Side-chain changes in a minibinder against a bacterial tRNA-binding domain-containing protein

The target sequence is: MIFNFIKSIFKGGSDKSNEKECCGGCHNHAVDLGLSDEDRAKLQVVADSVVVGKIESIRPHSSEKVTKVQVTECDLGNGKTEQILCGGANIAEGQIVPVATLGTDLGGGFIIGERDIRGEVSRGMICARQEIGLTEIEAEKDGIWIMPAALESKLGLPVNQL

The starting binder, 91 residues long, is: DEELDELVELLAQLSDEDIREVFNYVYQLAPEARKRMRESGYGYEDVAYALRQGDRERAKEALRRSGIADVYLGDLGEEIEELIRRLLRRQ

The two are predicted to dock like this:
């Protein structure tokens, strides 16, 4: 449901004849994201509330009963940090990752909210490529999108401006 | 399965909007459930529809396909039940 809805949103064709502000948009080419042309176009229509973040720390959940979800502290830029619980298998401290902030609709009414799990609060979601409409790759199967380290200079920037 | 029957009966007491809230809670926290949802195309609407038809077996199958069943039977079962009880108290 959600990805089918996202696919429909991103289906809009890019016209080669449209008046692009190429000079105004070219600054995104300074950091190679490793994306196909199709995924670059899909990135441009991702919600503004999905931003570049950095995993500053990771710890196990404080409850012994919660074993598959880790507690992260994420730097979201501009002096902003948030605790975000993440079940991704490939997370590590120092990674640059896309973070869906509170209120983000990821499609089909899947809205990111503040969630309490046995006393640990999550205030966002760290996203995989396919969860924001990009193509899944085998190297990150079942994991989050690990973005280039050079993007540390762009914490807080919406990923749709990369 | 008797545990999944309990979940079905709890969900049947919720509005469709509150069923969606239970699903969103799970999906934000459980990437394996998100994966099942993507692969199957099943979500909260399929469960709600089955419940309104009185079709408990169809509701259970939708819970399995949407990825909710595995999470309920696994790590977050108590949390899901607690969320449902909170939502029911608001009715």
């Amino acid at each position: 449901m959600i990805f089918n809805f996202i696919k429909s949103i991103f289906k809009g064709g890019s016209d080669k004849s449209n008046e692009k502000e190429c000079c105004g948009g070219c600054h995104n080419h300074a950091v190679d994201l490793g994306l196909s042309d199709e995924d670059r176009a899909k990135l441009q229509v991702v919600a503004d509330s999905v931003v570049v973040g950095k995993i500053e720390s990771i710890r196990p959940h404080s409850s012994e009963k919660v074993t598959k979800v880790q507690v992260t502290e994420c730097d979201l830029g501009n002096g902003k940090t948030e605790q975000i619980l993440c079940g991704g298998a490939n997370i590590a401290e120092g990674q640059i990752v896309p973070v869906a902030t509170l209120g983000t609709d990821l499609g089909g009414g899947f809205i990111i909210g503040e969630r309490d799990i046995r006393g640990e609060v999550s205030r966002g979601m760290i996203c995989a490529r396919q969860e924001i409409g990009l193509t899944e790759i085998e190297a990150e199967k079942d994991g989050i999108w690990i973005m280039p380290a050079a993007l540390e200079s762009k914490l807080g920037l919406p990923v749709n401006q990369l | 399965d008797e545990e999944l029957d309990e979940l079905v009966e709890l969900l049947a007491q919720l509005s469709d909007e509150d069923i969606r809230e239970v699903f969103n809670y799970v999906y934000q926290l459980a990437p394996e459930a998100r994966k099942r949802m993507r692969e199957s195309g099943y979500g909260y609407e399929d469960v709600a529809y089955a419940l309104r038809q009185g079709d408990r077996e169809r509701a259970k199958e939708a819970l399995r396909r949407s990825g909710i069943a595995d999470v309920y039977l696994g790590d977050l079962g108590e949390e899901i039940e607690e969320l449902i009880r909170r939502l029911l108290r608001r009715q």

The site is mostly loop and strand. The binder's second helix lies against the target stretch from Gly109 to Ile117, which offers hydrophobic side chains, backbone groups and Arg115. Its third helix faces target Gly87 and the acidic Glu131 and Asp142, while a later loop and helix meet target Lys65, Thr67 and Arg118.

All structures and binding outcomes here are computed, and none is measured. Each round is compared with the template, meaning the best design so far.

Round 1 makes p.Asn24Gln/p.Arg38Asn, and predicted affinity decreases sharply. In the template, binder Asn24 hydrogen-bonds to the backbone of target Gly109 and leans on Phe110, while binder Arg38 touches Gln130 and forms a salt bridge with Glu131. The variant cannot be placed reliably on the target. Lengthening one side chain and removing the other's charge could both hurt, but their effects cannot be separated.

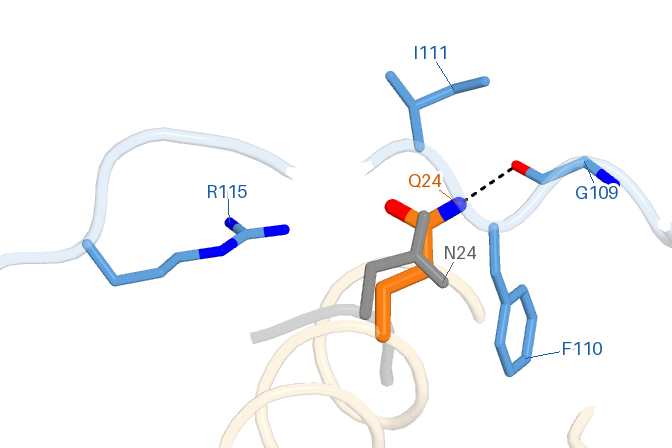
The p.Asn24Gln substitution near target Gly109, Phe110, Ile111 and Arg115, with the old side chain gray, the new one orange and target residues blue. Only one of the repeated predictions is pictured each time, with dashes for its possible hydrogen bonds; the discussion ignores those that don't recur across predictions.

With p.Arg38Leu alone in round 2, predicted affinity decreases. Leucine still rests against target Gln130 and Glu131 but cannot form the salt bridge, and binder Glu39 now sits near the like-charged target Glu136. This acidic patch probably prefers a positive partner to a hydrophobic one.

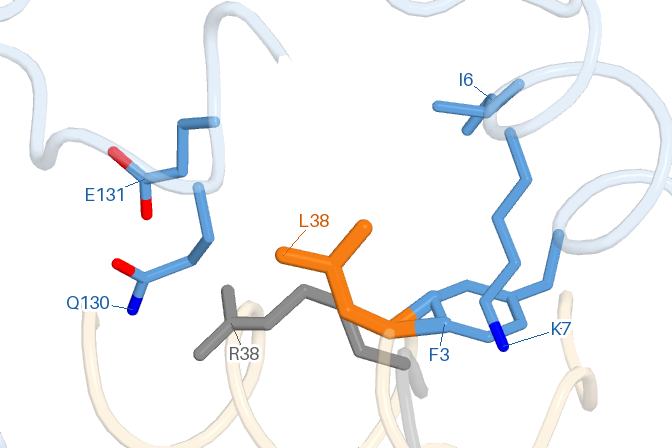
The p.Arg38Leu substitution with target Gln130, Glu131, Phe3, Ile6 and Lys7.

Round 3 tries p.Glu79Asp, which leaves predicted affinity about the same, so the template stays. Aspartate keeps both the side-chain contact and the salt bridge with target Arg118, whose long, flexible side chain can presumably accommodate a shorter acid.

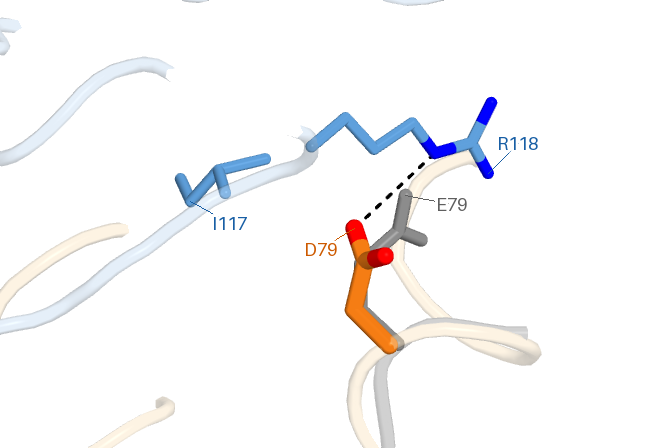
The p.Glu79Asp substitution beside target Ile117 and Arg118.

In round 4, p.Tyr27Val brings a large decrease in predicted affinity. Binder Tyr27 lies against target Phe110, and with valine there the model finds no dependable binding mode. A short, branched side chain probably cannot cover the phenyl ring as another aromatic does.

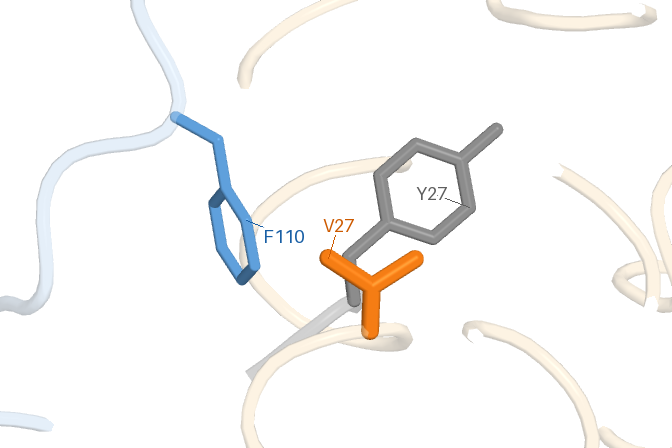
The p.Tyr27Val substitution next to target Phe110.

Round 5 introduces p.Glu21Asp, and predicted affinity decreases steeply. Binder Glu21 forms a salt bridge with target Arg115, whereas aspartate makes no lasting contact. Binder Glu39 also ends up near target Glu136 again. The same shortening is tolerated at position 79, so here the acid seems to need its full reach.

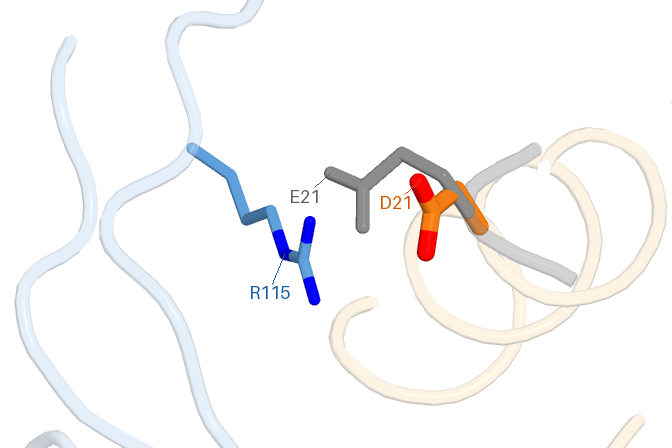
The p.Glu21Asp substitution with target Arg115.

For p.Pro31Glu/p.Glu45Asn in round 6, predicted affinity decreases greatly. Binder Glu31 keeps proline's contact with target Gly87 and adds a hydrogen bond to the Gly88 backbone, while position 45 stays clear of the target in both forms. Binder Gln28 and Arg34 lose touch with target Phe110, Met37 picks it up, and Tyr27 reaches target Met125. An acid at 31 may be unwelcome near target Asp142, though the pair leaves that unproven.

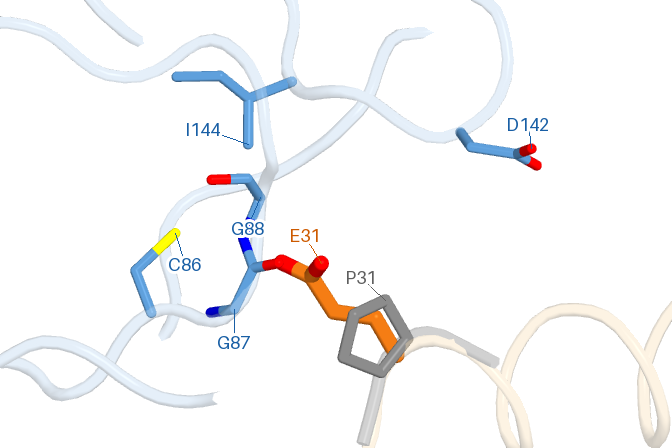
The p.Pro31Glu substitution among target Cys86, Gly87, Gly88, Asp142 and Ile144.

Round 7 is p.Gln28Glu, and the decrease in predicted affinity is large. Binder Gln28 nestles among target Phe110, Ile112, Arg115 and Met125, hydrogen-bonding to Arg115 and to the backbones of Gly113 and Gly124. The variant has no trustworthy placement. Glutamate has nearly the same shape, but it cannot donate hydrogen bonds and brings a charge into an enclosed spot, which likely outweighs any attraction to Arg115.

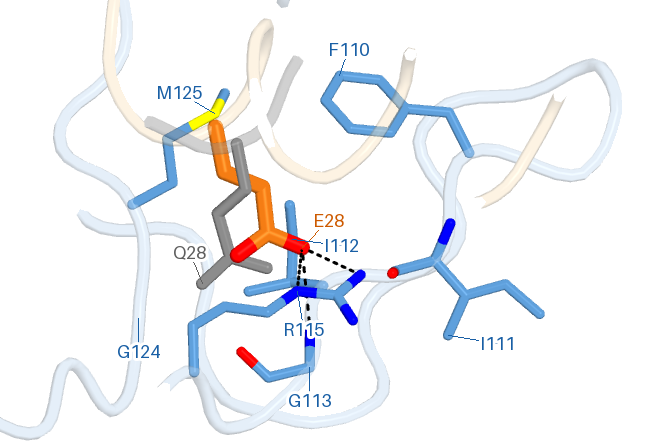
The p.Gln28Glu substitution surrounded by target Phe110, Ile112, Gly113, Arg115, Gly124 and Met125.

Round 8 tests p.Gln28Tyr, and predicted affinity again decreases heavily. No convincing complex emerges. Tyrosine is probably too bulky and cannot reproduce the amide's hydrogen bonds, so this pocket appears to select for both size and bonding pattern.

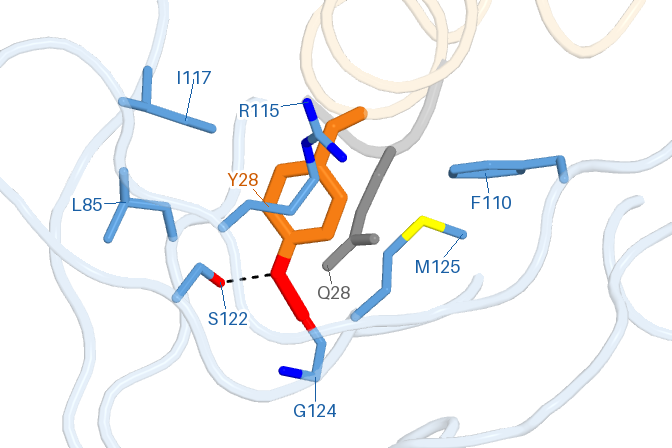
The p.Gln28Tyr substitution with target Leu85, Phe110, Arg115, Ile117, Gly124 and Met125.

With p.Asp46Tyr in round 9, predicted affinity decreases. Neither residue, in the binder's fourth helix, holds a consistent contact with the target, so the contacts do not explain this result.

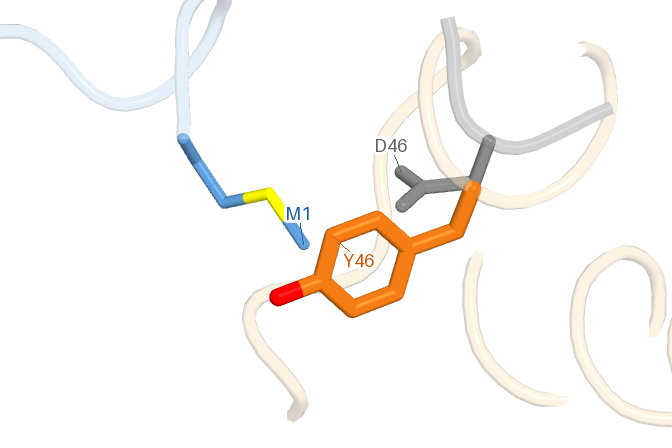
The p.Asp46Tyr substitution with target Met1.

Round 10 makes p.Asp75Glu, and predicted affinity increases. In its binder loop, Asp75 only hydrogen-bonds to target Thr67. Glutamate keeps that bond, adds hydrogen bonds to the backbones of Thr67 and Lys68, and lies along Val66, Thr67 and Lys68. The extra methylene apparently brings the carboxylate within reach of the target loop's backbone NH groups. This variant becomes the template.

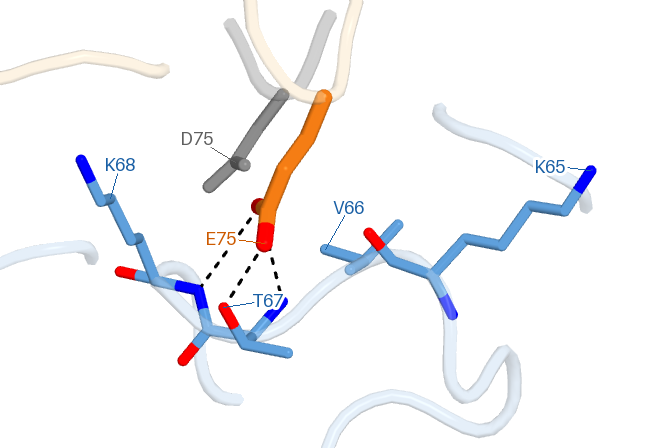
The p.Asp75Glu substitution beside target Lys65, Val66, Thr67 and Lys68.

In round 11, predicted affinity decreases with p.Lys35Ala. Binder Lys35 touches target Asp142 and forms a salt bridge with it, and alanine does neither. As at position 38, the third helix seems to benefit from a long, positive side chain facing the target's acids.

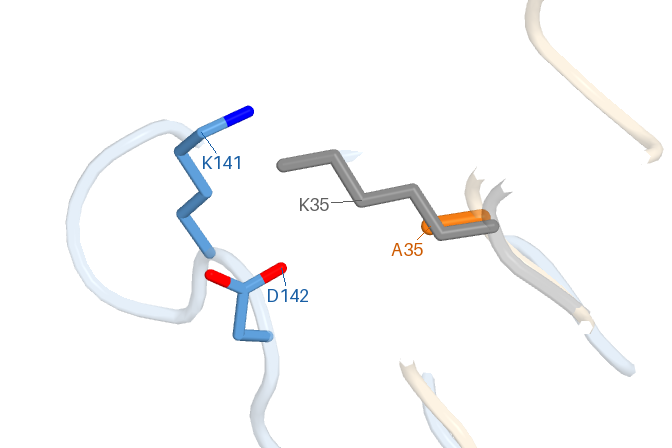
The p.Lys35Ala substitution near target Lys141 and Asp142.

Round 12 combines p.Asn24Gln/p.Tyr25His, giving a large decrease in predicted affinity. Binder Gln24 preserves asparagine's contacts with target Gly109 and Phe110. His25 still leans on target Arg115 but lacks tyrosine's hydrogen bond to the Asp116 backbone. Elsewhere, binder Glu79 loses its salt bridge with target Arg118, while Arg20, Leu29 and Pro31 gain contacts with target Gly109, Gly87 and Gly88, respectively. The lost bonds may be responsible, but Gln24 is also present in round 1, so neither substitution can be singled out.

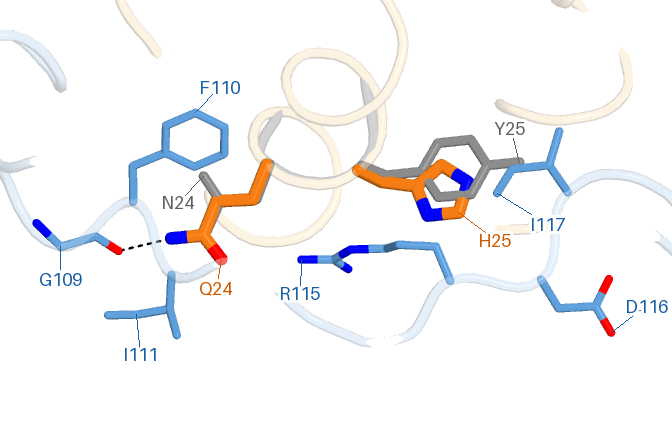
The p.Asn24Gln/p.Tyr25His substitutions with target Gly109, Phe110, Arg115 and Asp116, the old binder laid onto the new pose.

Predicted affinity is essentially unchanged by p.Glu78Asp in round 13, and the template keeps glutamate. Either acid forms a salt bridge with target Arg118, suggesting that exact length matters as little here as at position 79.

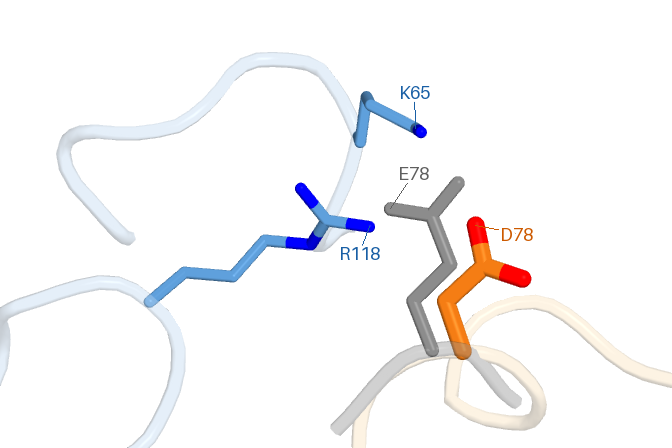
The p.Glu78Asp substitution with target Lys65 and Arg118.

Round 14 pairs p.Glu45Lys/p.Glu82Arg, and predicted affinity increases. Neither position contacts the target persistently before or after, and the only gain is binder Arg20 resting against target Gly109. A less negative binder might suit the target's acidic regions, but the contacts offer no clear explanation and the credit cannot be divided. Both substitutions join the template.

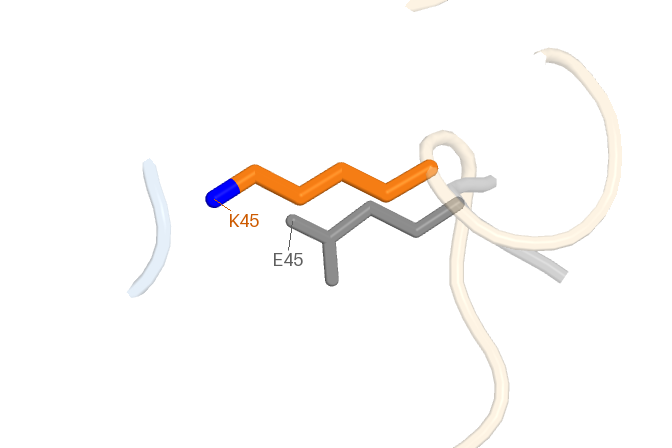
The p.Glu45Lys substitution, with no target residue close enough to draw.

Round 15 tries p.Gln28His/p.Arg34Val, and predicted affinity decreases drastically. Binder Gln28 supplies the pocket hydrogen bonds, while Arg34 lies against target Phe110 and Met125 and forms a salt bridge with Glu131. The variant's position on the target is too uncertain to read contacts from. The result fits the other changes at 28, but losing the arginine could also account for it.

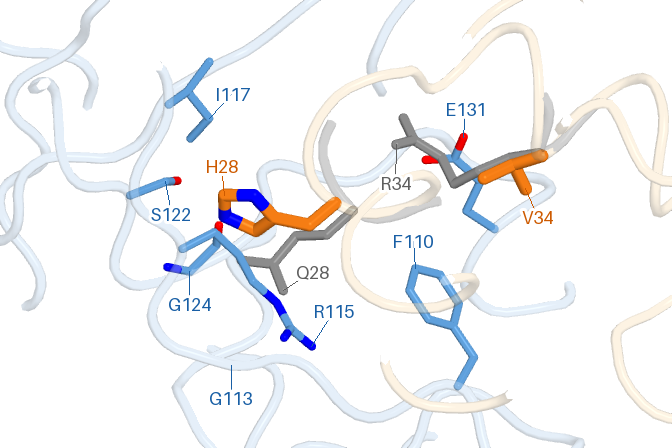
The p.Gln28His/p.Arg34Val substitutions with target Phe110, Gly113, Arg115, Gly124 and Glu131, the variant laid onto the earlier design's pose.

With p.Pro31Met in round 16, predicted affinity increases. Proline touches only target Gly87, whereas methionine extends across Gly87, Gly88, Gly143 and Ile144. A flexible, uncharged chain plausibly covers this glycine-rich surface better than proline, without the charge that glutamate brings in round 6. The second helix also adjusts: binder Asn24 moves its hydrogen bond from the target Gly109 backbone to that of Ile111, Arg20 bonds to Gly109 instead, and Tyr25 settles against Asp116. Binder Gln28 no longer presses against target Phe110 and Arg115, though it keeps its hydrogen bonds. The substitution is retained.

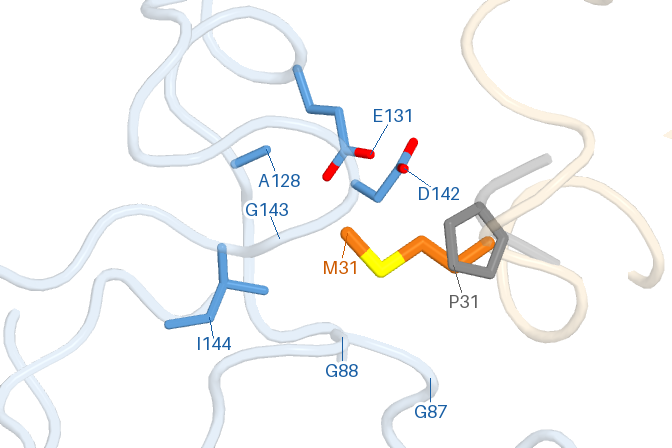
The p.Pro31Met substitution among target Gly87, Gly88, Gly143 and Ile144.

The best design overall carries p.Pro31Met/p.Glu45Lys/p.Asp75Glu/p.Glu82Arg, with a confidently modelled interface and a large increase in predicted affinity over the start. Its sequence is: DEELDELVELLAQLSDEDIREVFNYVYQLAMEARKRMRESGYGYKDVAYALRQGDRERAKEALRRSGIADVYLGELGEEIERLIRRLLRRQ

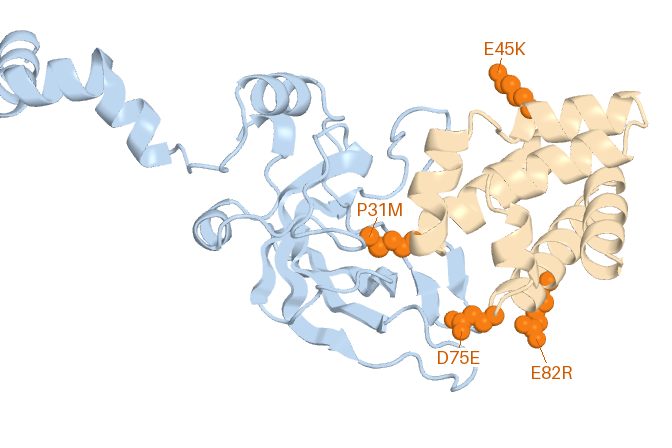
The whole final complex, with the target pale blue, the binder pale orange and side chains that differ from the start as orange spheres.

The predictions favor a binder anchored by its second helix. That means glutamine at 28 for the target's Gly113 and Gly124 backbones, an aromatic at 27 against Phe110, and a full-length glutamate at 21 for Arg115. Asn24 and Tyr25 are safest kept, although they are only ever changed in pairs of substitutions.

On the third helix, the predictions favor a long, nonpolar side chain at 31 and positive residues at 35 and 38, with Arg34 left paired to target Glu131. Exact partners can shift: in the final model, binder Lys35 pairs with target Glu136 and Arg38 bonds to the Leu106 backbone. Position 75 does better with glutamate reaching the target's Thr67 and Lys68 backbone, while either acid serves at 78 or 79 near Arg118. Lys45 and Arg82 are favored only as a pair, and Arg82 ends up near the like-charged target Arg118.

The changes to avoid, by these predictions, are charge or bulk at 28, shorter side chains at 21 or 27, loss of the positive residues on the third helix, tyrosine at 46 and, less certainly, an acid at 31.